Scientist: The target is a DUF2642 domain-containing protein from Paenibacillus: MNSSMQPMSHMPHPVVVYPVDPYVVEALKCLIGKPVVLETSRGRINGCIIEVKPDHVVLETNGRRFFVRISEIVWFMPI

The starting minibinder has 76 residues: MSKRLRKSAKEYLKKLEKKYLKKARKKGLKRLEREVKKNVKEARKLVESGKASKSEINVKMTKVFFVFKKIEKEAQ

Predicted starting complex, target first:
């Protein structure tokens, strides 16, 4: 079982995990309860932010909830 | 940063700038008009460079968001 969250064949050096910037988290908290567009490296997601945690947001779209890692968000805006 | 993400950021910066300049002008918020123009220009430049990291774009766009939030608060 790989519990390291990194590829086994890859690392000549230690993995550095960068924390999510609290500044960004603060901005996302301002959008709780509001419809937003989140542009991520994997695609664009529209929804209402219902929860903001230090590492992820919970979006609601059509009655369904989606977990989005804040580290994957490139930019966001209110609709 | 990918070509898609750069196009996306540019599109939304243009749209948001137009919206928030209109709102600031309607309420006579001259200082905030200047802040919108400055911060959007800086963000557009960073995106257009093609050299900014995801994190740098994210922080810069977040700064732009806070200027917009300031306008919303003062327009009440």

Where do they meet?

Colleague: The binder's first helix lies against target strands carrying Glu39, Arg44, Val74, Trp75 and Met77. Its third helix covers the target's stretch from Ile73 to Pro78 and a helical face bearing Tyr23, Val24, Ala27 and Leu31. All structures and binding changes here come from a model's predictions, not from measurement.

Scientist: Is the binder any worse after p.Tyr12Met?

Colleague: No, it is predicted to bind better. In the first helix, Tyr12 touches the target's Val37, Arg44 and Met77 and hydrogen bonds to Arg44. Methionine rests against target Trp75 instead. Binder Ser8 also gains a hydrogen bond to Trp75, and binder Lys54 a salt bridge to target Glu72. A flexible, nonpolar side chain may fit more easily beside the tryptophan ring. This mutant becomes the parent, the design that further mutations build on and are compared with.

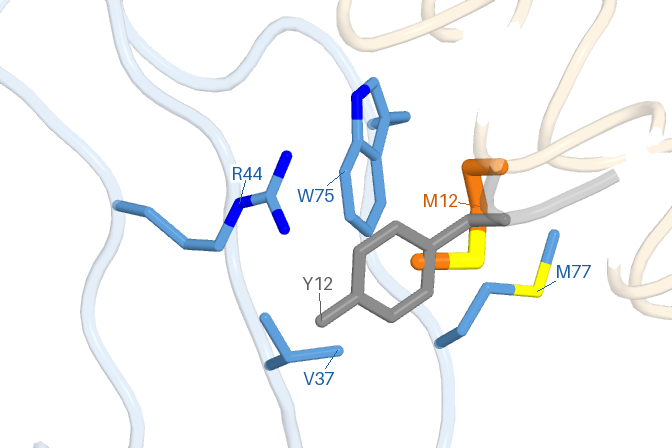
The binder's p.Tyr12Met, with the old side chain gray, the new one orange, and target Val37, Arg44, Trp75 and Met77 blue. The close-ups each come from a single predicted structure, whose polar contacts are dashed; the text goes by what most predictions agree on, which may be fewer bonds.

Scientist: Does binding survive p.Arg4His, p.Lys54Tyr and p.Asn58Phe intact?

Colleague: No, predicted binding weakens sharply. In the first helix, Arg4 forms a salt bridge with target Glu39 and hydrogen bonds to the backbone of Thr40 and Ser41; histidine holds none of these. In the third helix, Tyr54 gives up the bridge to target Glu72, while Phe58 trades backbone hydrogen bonds for wider nonpolar contact. The lost polar links may be responsible, but no single mutation can be blamed. The parent stays.

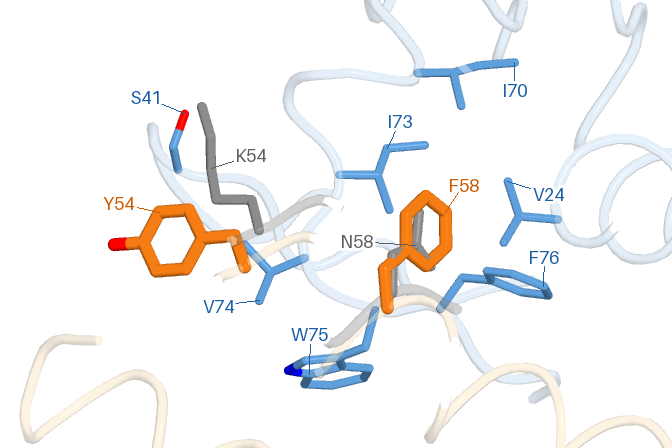
The binder's p.Asn58Phe and p.Lys54Tyr, with target Val24, Ser41, Ile70 and Ile73 through Phe76.

Scientist: How would you characterise p.Ile57Val, p.Asn58Leu and p.Val59His together?

Colleague: Improved binding, in the model. Leu58 sits among the target's Val24, Ile73, Val74 and Phe76, a hydrophobic patch that plausibly suits it despite the loss of asparagine's hydrogen bonding. His59 adds a hydrogen bond to target Asp21 and contact with Tyr23, while Val57 only grazes target Val74. The credit belongs to the set, and all three enter the new parent.

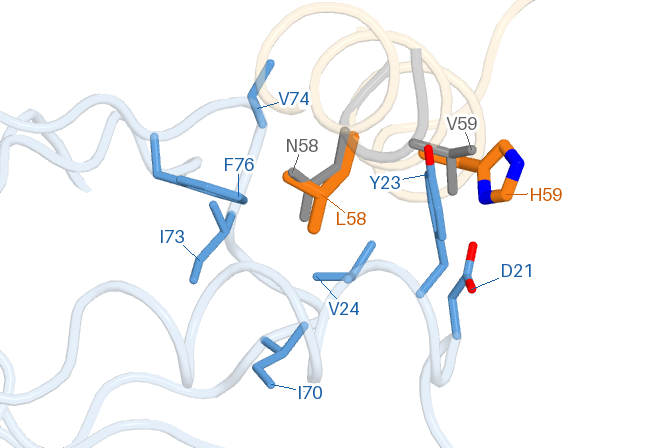
The binder's p.Asn58Leu and p.Val59His, with target Asp21, Tyr23, Val24, Ile73, Val74 and Phe76.

Scientist: Is the p.Phe65Val mutant stronger or weaker than that parent?

Colleague: Weaker, by prediction. From the third helix, Phe65 spans the target's helical Ala27 and Leu31 and its strand residues Phe76 and Pro78. Valine still meets the strand but loses the helix, apparently being too short to cover both. Phe65 stays.

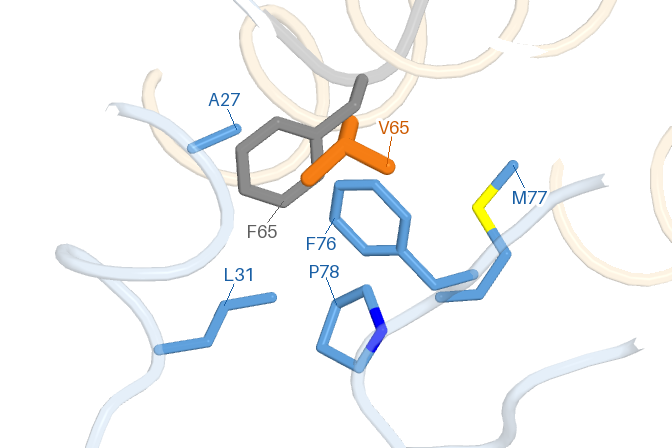
The binder's p.Phe65Val, with target Ala27, Leu31, Phe76, Met77 and Pro78.

Scientist: Do p.Arg4Asn, p.Leu16Ile and p.Phe65Met make a worse binder?

Colleague: Yes, it is predicted to bind far worse. Asn4 loses arginine's links to target Glu39, Thr40 and Ser41. Met65, like valine, misses target Ala27 and Leu31, while Ile16 in the first helix keeps leucine's contact with target Met77. Loosening two separate parts of the interface could explain so large a drop. None is kept.

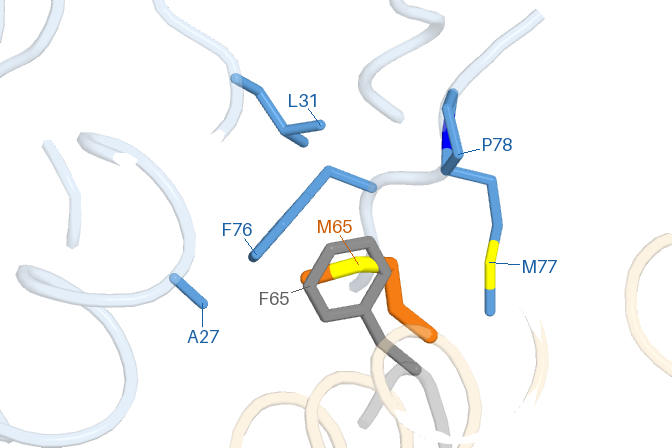
The binder's p.Phe65Met, with target Ala27, Leu31, Phe76, Met77 and Pro78.

Scientist: Does binding hold up after p.Val67Ala?

Colleague: Yes, it is expected to stay about the same. Neither side chain at this third-helix position makes lasting contact with the target, which probably explains the tolerance. The parent keeps valine.

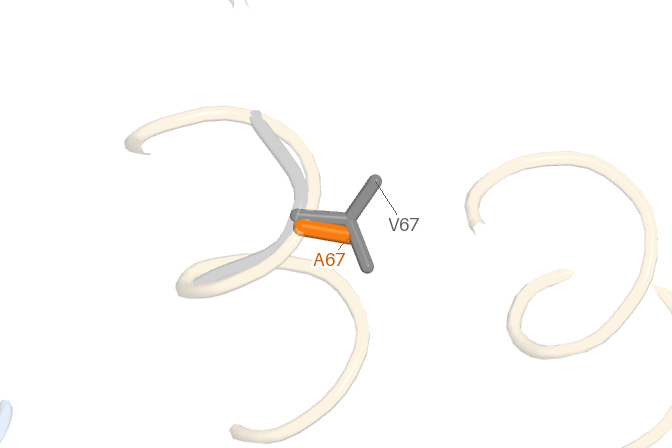
The binder's p.Val67Ala, with no target residue near enough to draw.

Scientist: What is the outcome of p.Val36Leu?

Colleague: Essentially unchanged binding, as computed. Position 36 is in the binder's second helix, and neither valine nor the larger leucine engages the target. The mutation is not carried forward.

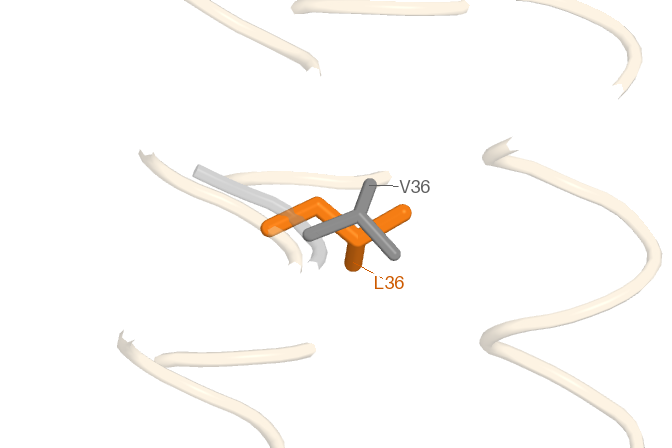
The binder's p.Val36Leu, with no target residue near enough to draw.

Scientist: Is the mutant with p.Lys54Leu, p.Phe65Asn and p.Lys69Phe stronger or weaker?

Colleague: Weaker, the model predicts. Leu54 cannot form the salt bridge to target Glu72. Asn65 hydrogen bonds to the backbone of target Phe76 but gives up the ring's broad nonpolar contact. Phe69, a helical turn along, picks up target Ala27 and Leu31, yet that does not rescue the combination. The parent stands.

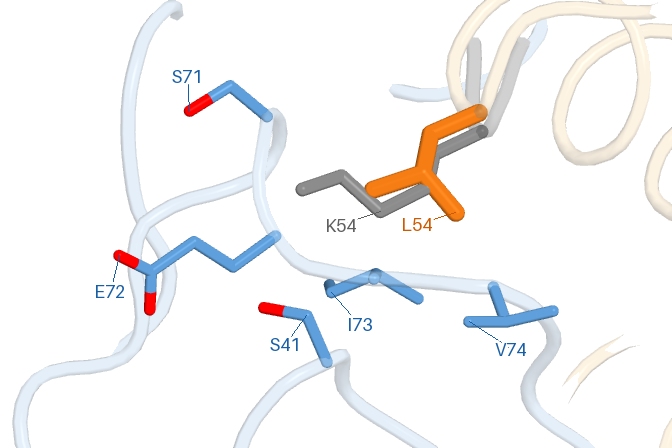
The binder's p.Lys54Leu, with target Ser41 and Ser71 through Val74.

Scientist: Is the binder worse after p.Lys69Asn?

Colleague: No, its predicted binding is about the same. Lys69 leans on target Cys30, whereas asparagine finds no regular partner, so that contact seems to contribute little. The parent retains lysine.

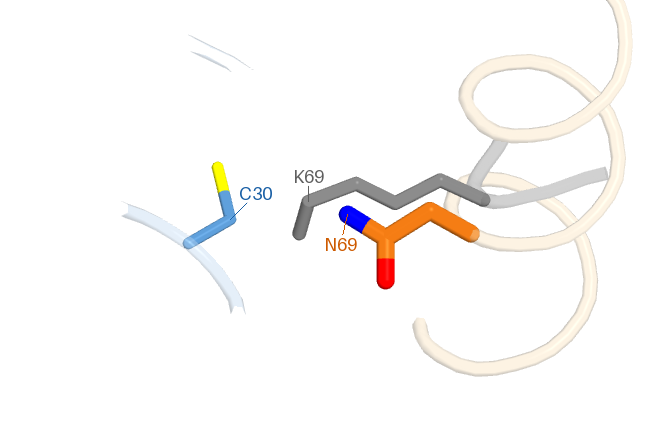
The binder's p.Lys69Asn, with target Cys30.

Scientist: Does binding come through p.Met12Trp, p.Leu16Ile and p.Leu58Ile intact?

Colleague: No, it weakens in the prediction. Trp12 touches target Trp75 and Met77, Ile16 still meets Met77, and Ile58 keeps leucine's target neighbours while adding Trp75. A few contacts disappear elsewhere, including binder Thr62 with target Phe76, but the contacts do not clearly explain the decline. All three are dropped.

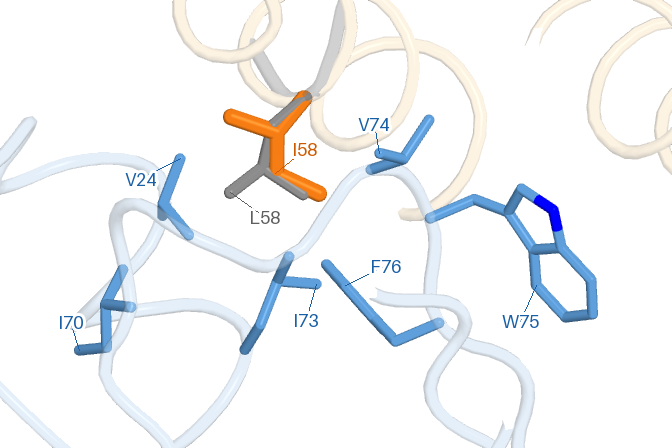
The binder's p.Leu58Ile, with target Val24, Ile70 and Ile73 through Phe76.

Scientist: How would you describe the effect of p.Phe68Val?

Colleague: Improved binding, as modelled. Phe68 in the third helix touches target Met77, while valine has no persistent target contact, and nothing is gained elsewhere. The contacts therefore leave this improvement unexplained. The mutant becomes the parent.

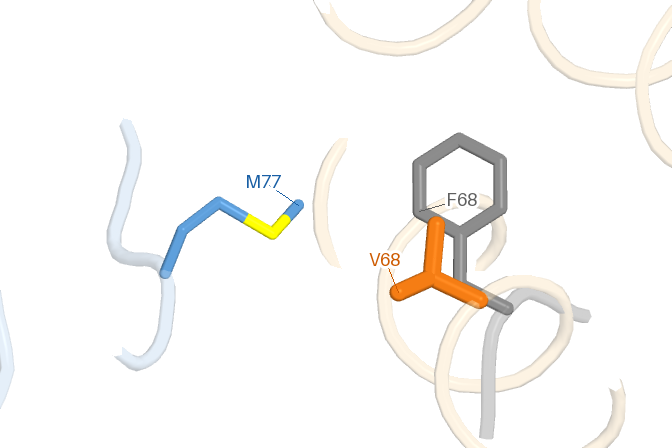
The binder's p.Phe68Val, with target Met77.

Scientist: With p.Leu58Gln, p.Lys63Glu and p.Phe65Thr, is binding stronger or weaker?

Colleague: It is predicted to be weaker. Gln58 hydrogen bonds to the target backbone at Ile70 and Ile73 but retains only Val24 among leucine's nonpolar contacts. Thr65 bonds to the backbone of target Phe76 and loses Ala27, Leu31 and Pro78. Glu63 touches target Tyr23, as lysine does. The new hydrogen bonds seem a poor exchange for the hydrophobic coverage, and the parent stays.

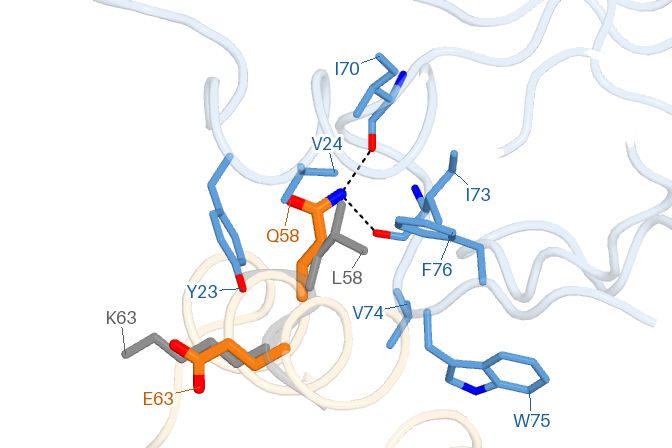
The binder's p.Leu58Gln and p.Lys63Glu, with target Tyr23, Val24, Ile70 and Ile73 through Phe76.

Scientist: Does p.Ala9Arg leave the binder worse than the parent?

Colleague: Yes, modelled binding is worse. Ala9 in the first helix just brushes target Val74 and Trp75. Arginine presses against Val74, but binder Met1 loses its contact with that residue, Leu5 with target Ser41, and Lys54 its bridge to target Glu72. A long, charged side chain may crowd this nonpolar spot and shift the fit. Alanine stays.

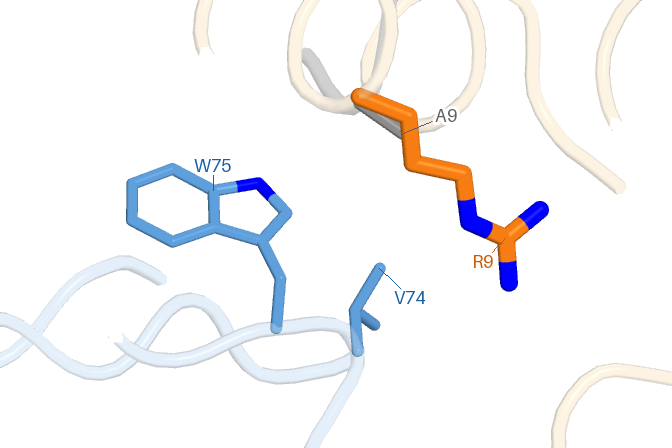
The binder's p.Ala9Arg, with target Val74 and Trp75.

Scientist: Does binding survive p.Lys54Leu on its own?

Colleague: Yes, about intact in the model. Leucine still touches target Glu72, without the salt bridge. That bridge thus looks dispensable, which suggests that the earlier mutant containing Leu54 suffers more from its changes at positions 65 and 69. The parent keeps lysine.

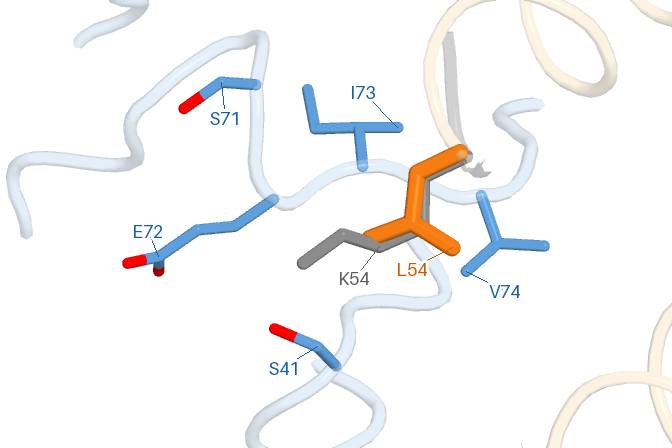
The binder's p.Lys54Leu, with target Ser41, Ser71, Glu72, Ile73 and Val74.

Scientist: What is the outcome of p.Arg4Lys, p.Ala9Gly and p.Lys54Met?

Colleague: Greatly impaired binding, by prediction. Lys4 keeps the positive charge yet loses the links to target Glu39, Thr40 and Ser41, perhaps because it lacks arginine's forked group, which can bond to several partners across a wider span. Gly9 only skims target Trp75 and may destabilise its own helix. Met54 lies against target Ser41 and Val74, with no bridge to Glu72. Their effects cannot be separated, and none is kept.

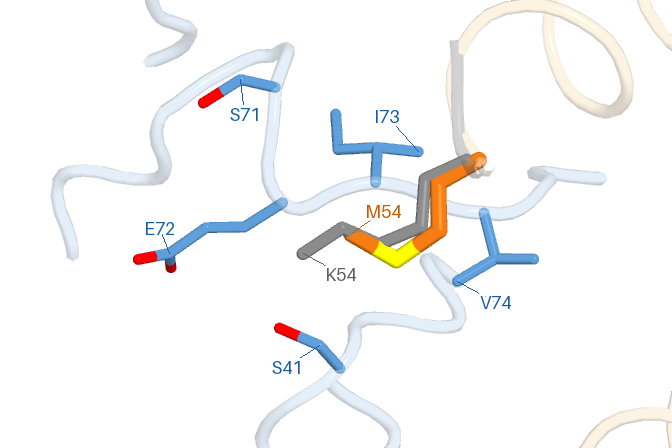
The binder's p.Lys54Met, with target Ser41 and Ser71 through Val74.

Scientist: Is the p.Phe65Tyr mutant stronger or weaker than the parent?

Colleague: Neither, it is predicted to be about on par. Tyrosine covers the same target residues, Ala27, Leu31, Phe76, Met77 and Pro78. The aromatic ring appears to be what matters, with the hydroxyl adding no benefit, so phenylalanine stays.

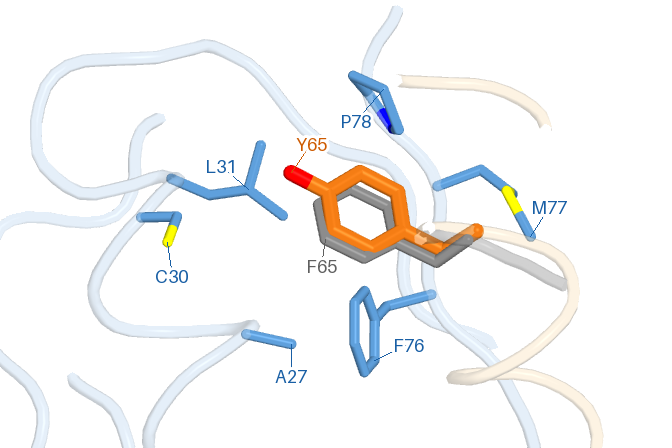
The binder's p.Phe65Tyr, with target Ala27, Cys30, Leu31, Phe76, Met77 and Pro78.

Scientist: Which design comes out best overall?

Colleague: The one carrying p.Tyr12Met, p.Ile57Val, p.Asn58Leu, p.Val59His and p.Phe68Val. It is predicted to bind far better than the start, with a confidently modelled interface. Its sequence is: MSKRLRKSAKEMLKKLEKKYLKKARKKGLKRLEREVKKNVKEARKLVESGKASKSEVLHKMTKVFFVVKKIEKEAQ

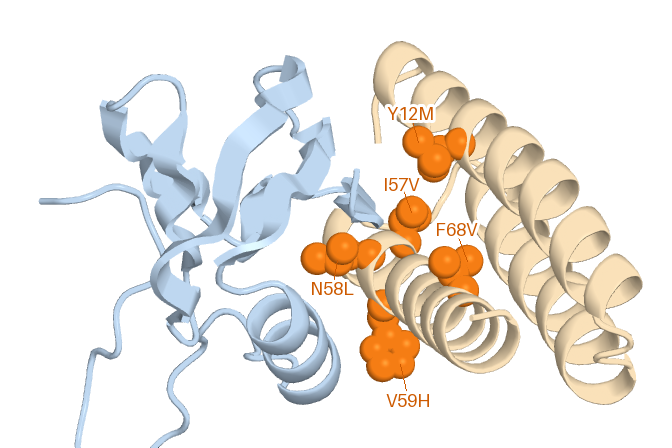
The whole final complex, with the target pale blue, the binder pale orange, and side chains that differ from the start as orange spheres.

Scientist: So what does this target want from a binder?

Colleague: On the binder's first helix, the predictions favor arginine at 4, reaching target Glu39 and the neighbouring backbone. Every mutant that replaces it fares far worse, though each has other mutations too. They also favor a small alanine at 9, and methionine at 12 against target Trp75.

On the third helix, they favor phenylalanine or tyrosine at 65, spanning the target's helix and strand. Leucine at 58 in the hydrophobic patch and histidine at 59 beside target Asp21 and Tyr23 are favored as a set with valine at 57. Valine does better than phenylalanine at 68, for reasons that remain unclear. Binder positions 36, 54, 67 and 69 each tolerate the single substitution tried.

The predictions argue against replacing Arg4, putting a bulky, charged residue at 9, losing the ring at 65, or trading nonpolar coverage at 58 and 65 for backbone hydrogen bonds.